User: The target is a polymerase beta nucleotidyltransferase domain-containing protein from Selenomonadaceae: MNTYIERIRQMVQSMLADEDAKIYLFGSWARGTARHGSDVDVAVEFSGMPNERKISDLREQLEESTIPYRVDIVDMSKAAESLREEIRRDGIRWT

The starting design is an 83-residue minibinder: PSLAELEEQERLYRELYEENADDPRVRRLYNLVQNGQYAEAERLLEAIAAGDVSPQERDFYSRMIEKLMKLKLEMEAARAALQ

The predicted pose of the binder on its target:
Amino acid sequence: MNTYIERIRQMVQSMLADEDAKIYLFGSWARGTARHGSDVDVAVEFSGMPNERKISDLREQLEESTIPYRVDIVDMSKAAESLREEIRRDGIRWT
Amino acid sequence: PSLAELEEQERLYRELYEENADDPRVRRLYNLVQNGQYAEAERLLEAIAAGDVSPQERDFYSRMIEKLMKLKLEMEAARAALQ
């Protein structure tokens, strides 16, 4: 298993630990079709009001880290319905 | 800069290499950065990008070299400041 995926999971869970949110890995890494260099797609589903500051801080923390993959953080409240359906169908729940 | 900060930068620099050293392109890029051959490292990145790699792989190597160079320069500055 790619150790960067586990580190990304730990960072995301840590940053959102005080939020009531579901976190999913989706895209090629969740489907098992990821290749070297594939973007890591992560979705966040807040139970209540989205915390946009936390999402922005998370993106900054990932960018400033030593993680060399591009990590795309998706706020599910802003995602198209087809994307939400894909995430719930194919995503791997991290929380 | 503190000694603890320098030690953390050194740890991150080594870790970034060690976790990716199975990739010969990473070993070549790292060696050039380690030797301060930054222009040569950028030229190697361009050669890799011109080869048979996906845009995502190109971005991975680009981010890798950027992070290595940033850490190397920060460590050098910290060492000079602590002299």
């Amino acid at each position: 298993m790619n150790t960067y995926i586990e580190r990304i999971r730990q960072m995301v869970q840590s940053m959102l630990a005080d939020e009531d949110a579901k976190i999913y890995l989706f895209g090629s890494w969740a489907r098992g079709t990821a290749r070297h260099g594939s973007d890591v797609d992560v979705a966040v589903e807040f139970s209540g009001m989205p915390n946009e500051r936390k999402i922005s801080d998370l993106r900054e923390q990932l960018e400033e880290s030593t993680i060399p993959y591009r990590v795309d953080i998706v706020d599910m409240s802003k995602a198209a319905e087809s994307l939400r359906e894909e995430i719930r169908r194919d995503g791997i729940r991290w929380t | 800069p503190s000694l603890a900060e320098l030690e953390e930068q050194e740890r991150l620099y080594r870790e970034l290499y060690e976790e990716n050293a199975d990739d010969p392109r990473v070993r070549r890029l790292y060696n050039l950065v380690q030797n301060g051959q930054y222009a040569e490292a950028e030229r190697l990145l361009e050669a890799i990008a011109a080869g048979d790699v996906s845009p995502q792989e190109r971005d991975f190597y680009s981010r890798m070299i950027e992070k290595l160079m940033k850490l190397k320069l920060e460590m050098e500055a910290a060492r000079a400041a602590l002299q």

Where do they meet?

Expert: Mainly at two target loops, one around H36 and one spanning S65 to R70. Binder helix 4 lies against both, while helix 1 reaches target T66 and R7. All structures and binding outcomes here come from computation, not experiment.

User: What does R11A+F60W+K70R do?

Expert: Binder F60, in helix 4, rests against target H36, G37, P68 and Y69; binder R11 and K70 have no stable partner. Computed binding goes up, making this candidate the template for further changes. W60 covers the same patch, and binder R70 hydrogen-bonds to the backbone of target E64 and S65. The larger ring may fill the patch better, though this candidate cannot separate the three changes.

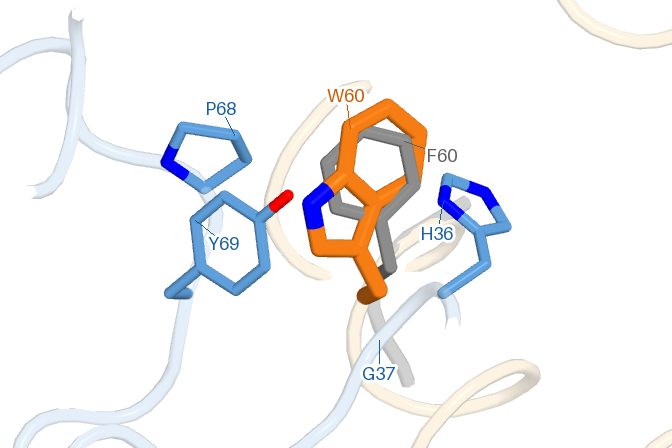
F60W beside target H36, G37, P68 and Y69, with the old side chain gray, the new one orange and target residues blue. Here and below, any dashes link polar atoms that lie close in one sampled model; the description keeps to bonds found in a majority of the models.

User: How about E19D+W60F+R70K?

Expert: Binder E19, in helix 1, hydrogen-bonds to target T3, W60 spans both loops, and binder R70 holds the target backbone. Computed binding goes down. The shorter D19 touches target Y4 instead, F60 keeps the same neighbours, and K70 only grazes target E64. Lost hydrogen bonds or the smaller ring could be responsible.

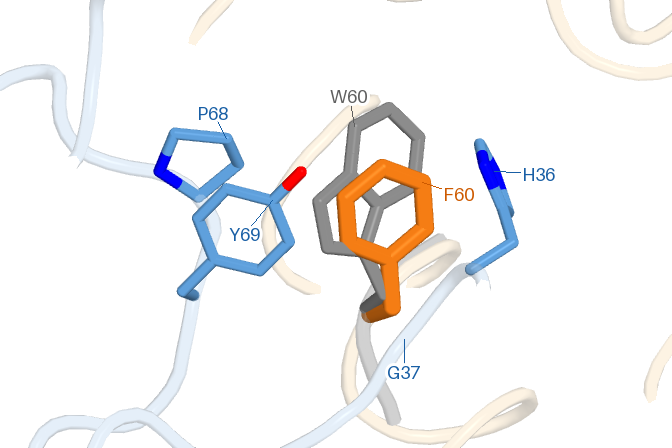
W60F against target H36, G37, P68 and Y69.

User: And L12M+E57D+W60F?

Expert: Binder L12, in helix 1, touches target T66, while E57 and W60 in helix 4 share target H36. This combination sends computed binding down. No reliable pose emerges, so contacts cannot explain why.

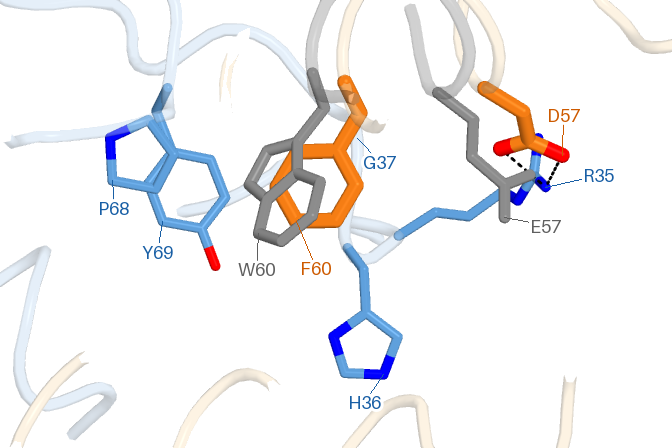
W60F and E57D near target R35, H36, G37, P68 and Y69.

User: What happens with E19L+W60L+M64F?

Expert: Binder E19 bonds to target T3, and both W60 and M64 lean on target P68. Computed binding goes down sharply, and the binder's placement is uncertain. Leucine offers neither glutamate's hydrogen bonding nor tryptophan's broad face, and either loss might matter.

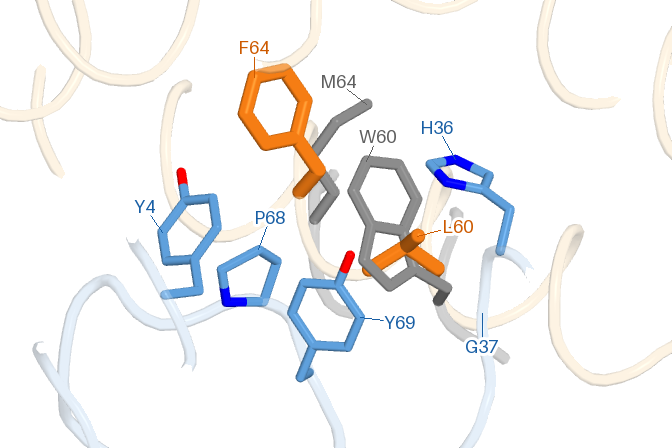
W60L and M64F with target Y4, H36, G37, P68 and Y69.

User: What about L12Y+W60L+R70V?

Expert: These replace the binder's contacts with target T66, the patch around H36 and P68, and the E64 and S65 backbone, respectively. Again computed binding goes far down, without a dependable pose. W60L is a suspect shared with the previous candidate, but it is not isolated.

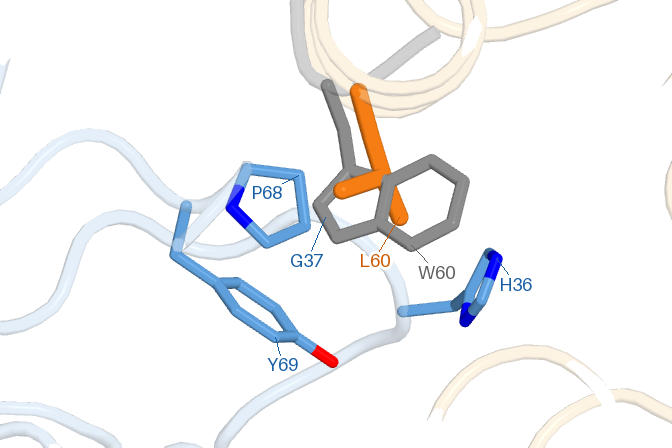
W60L beside target H36, G37, P68 and Y69.

User: What does E42R do alone?

Expert: Binder E42 sits in helix 3, with no lasting target contact. Computed binding goes down. R42 finds no partner either, but binder L12 moves from target T66 to R7, E57 loses target H36, and W60 loses target P68. The charge reversal seems to act indirectly.

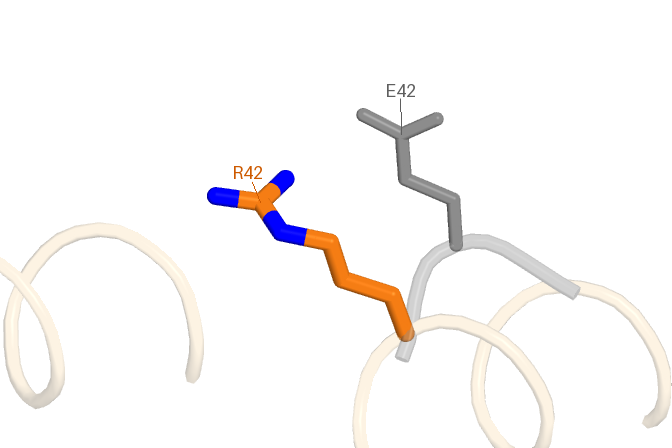
E42R, with no target residue near enough to draw.

User: And E10S+L12M+E42R?

Expert: Of these binder residues, only L12 consistently touches the target, at T66. Computed binding goes up, and this becomes the template. M12 keeps that contact and binder L16 joins it, although binder R70 loses its bond to target S65. S10 and R42 stay off the interface. Flexible methionine may fit better, but it also appears in an earlier losing candidate, and E42R loses alone, so the cause is unresolved.

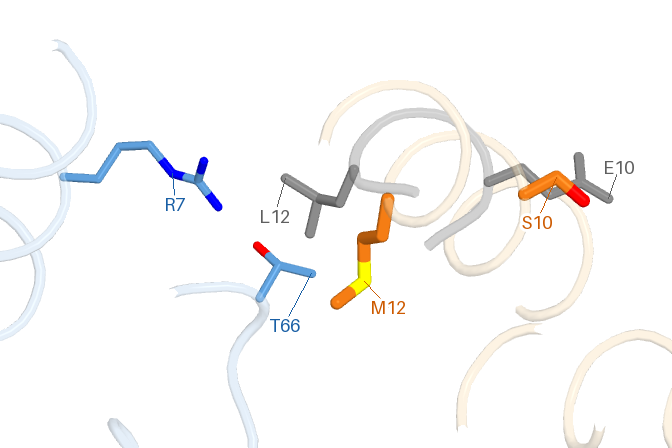
L12M and E10S with target R7 and T66.

User: How does M12A+M64F+R70K fare?

Expert: Binder M12 touches target T66, M64 meets target P68, and binder R70 bonds to the target E64 backbone. Computed binding goes down steeply, leaving no trustworthy pose. Alanine might leave a gap, or rigid phenylalanine might crowd the proline.

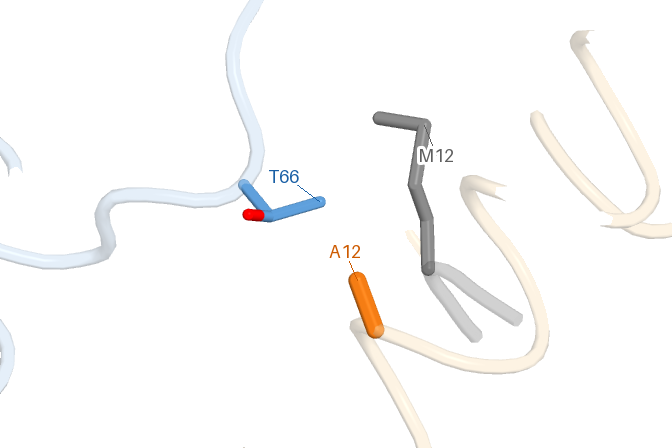
M12A near target T66, with the candidate laid onto the template's pose.

User: What comes of E19R+E57D+M69I?

Expert: Binder E19 lies against target T3 and Y4, and E57 against target H36; binder M69 has no regular partner. Here computed binding goes down. R19 merely brushes target M1, N2 and T3, D57 forms a salt bridge with target R35, and I69 stays unengaged. Binder M12 and L16 both leave target T66, so the new bridge may not repay the disturbed packing.

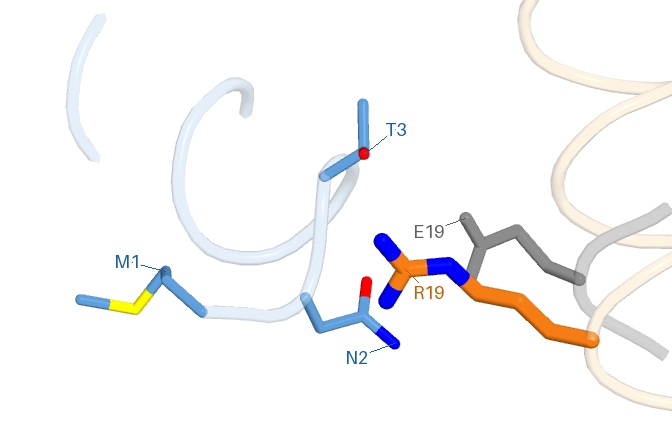
E19R near target M1, N2 and T3, with the old binder laid onto the new pose.

User: What about W60F by itself?

Expert: Binder W60 covers target H36, G37, P68 and Y69. With this single change, computed binding goes far down. F60 reaches the same residues, which suggests that what matters is how fully the ring covers them. Tryptophan offers more flat surface to the histidine, proline and tyrosine rings.

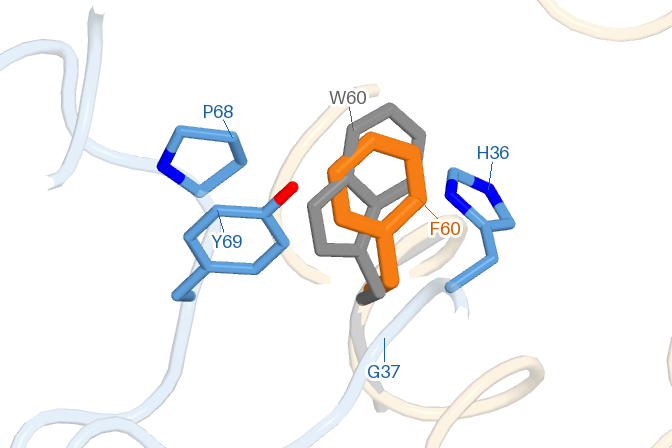
W60F among target H36, G37, P68 and Y69.

User: And Y17K?

Expert: Binder Y17, in helix 1, has no persistent contact with the target. Computed binding goes up, so K17 enters the template. It has no target partner either, and binder R63 loses a salt bridge with target E63. The contacts do not explain the gain.

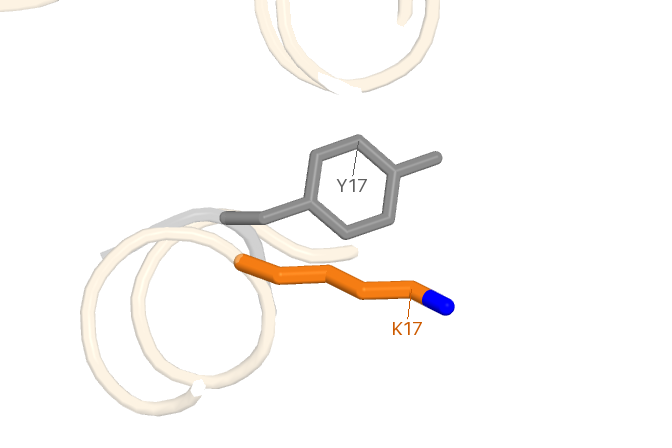
Y17K, with no target residue within drawing range.

User: What does E66R do?

Expert: Binder E66 is in helix 4 but does not steadily engage the target. Reversing its charge drives computed binding far down. R66 gains no partner, yet the pose shifts: binder M12 and L16 leave target T66, and E15 loses its salt bridge to target R7. Extra positive charge near binder R63, K67 and R70 may unsettle this helix or its placement.

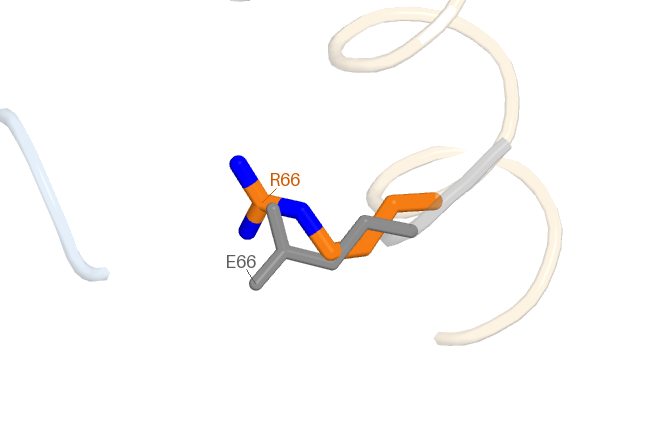
E66R, with no target residue close enough to show.

User: How about E57V?

Expert: Binder E57 rests on target H36. Computed binding goes down heavily, with no reliable pose to inspect. Valine is short, nonpolar and less suited to helices, so it could cost both the histidine contact and local helix stability.

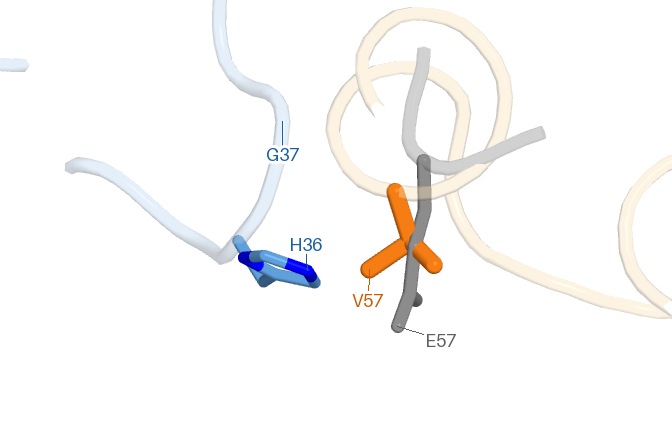
E57V near target H36 and G37, with the candidate laid onto the template's pose.

User: And M12L+E57G?

Expert: Binder M12 meets target T66, and E57 meets target H36. The pair takes computed binding far down, and no clear pose forms. Glycine removes a side chain and tends to loosen helices. It is the likelier cause, since earlier templates accommodate L12, though neither change is tested alone.

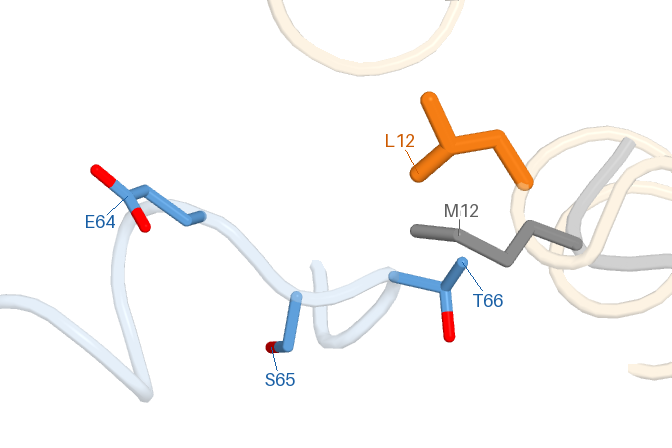
M12L near target E64, S65 and T66, with the candidate laid onto the template's pose.

User: What happens with A49K+R70K?

Expert: Binder A49, in helix 3, has no stable target contact, and binder R70 now only skims target E64 and S65. Computed binding goes up, and both changes join the template. K49 stays unengaged, while K70 forms a salt bridge with target E64. Binder E8 gains a salt bridge to target R7 and a hydrogen bond to the T66 backbone, although binder L16, Y61 and M64 lose contacts. The new charge pairs plausibly help, but R70K also occurs in losing candidates and cannot take sole credit.

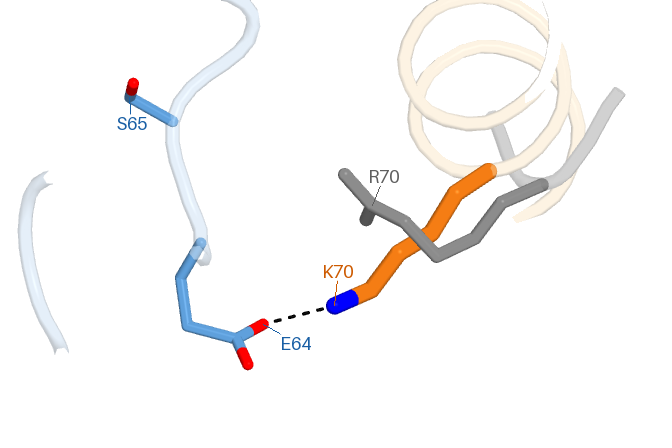
Binder R70K beside target E64 and S65.

User: And E57D+W60F?

Expert: Binder E57 touches target H36, and W60 now reaches target Y4 as well as both loops. Computed binding goes down by a wide margin. D57 pairs with target R35, F60 misses Y4, and binder E8 loses its hydrogen bonds to target T66. Given its effect alone, W60F could account for much of this.

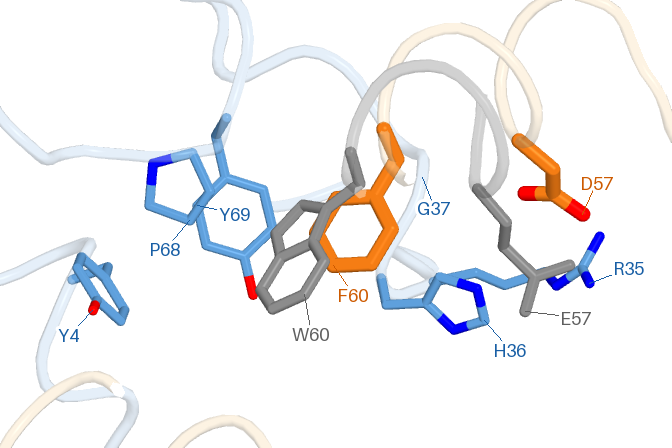
W60F and E57D with target Y4, R35, H36, G37, P68 and Y69.

User: Which design is best overall?

Expert: The candidate that adds A49K+R70K, with computed binding far above the start. It carries E10S+R11A+L12M+Y17K+E42R+A49K+F60W, and position 70 is back to lysine: PSLAELEEQSAMYRELKEENADDPRVRRLYNLVQNGQYAEARRLLEAIKAGDVSPQERDWYSRMIEKLMKLKLEMEAARAALQ

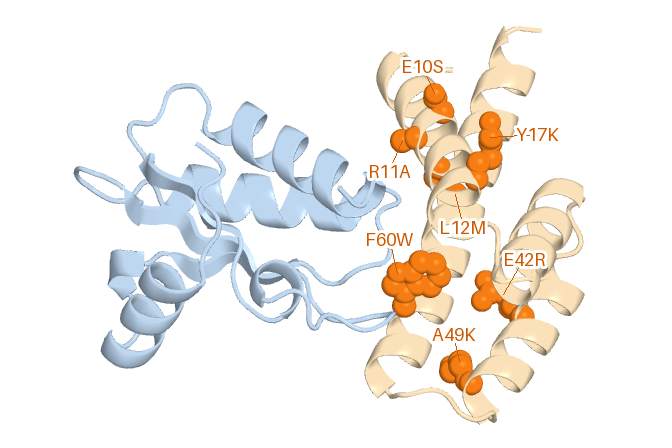
The final complex, with the target pale blue, the binder pale orange and side chains that differ from the start as orange spheres.

User: What does this target want from a binder?

Expert: Most clearly, the predictions favor tryptophan at binder position 60, spread across target Y4, H36, G37, P68 and Y69. They also favor glutamate at 57, against target H36. Along helix 4, the best model has binder D59 pairing with target R70, R63 with target E63, and K70 with target E64, while K67 hydrogen-bonds to the target backbone. Positions 59, 63 and 67 are never varied, so their importance is inferred.

On helix 1, the favored design places hydrophobic M12 against target T66, acidic E8 and E15 beside target R7, and E19 where it can hydrogen-bond to target N2 and T3.

The predictions argue against smaller side chains at binder 60, shorter ones at 57 and arginine at 66. Phenylalanine at 64 and replacements for E19 also look unfavorable, though only combinations test them. Positions away from the interface deserve care too, since they move computed binding in both directions.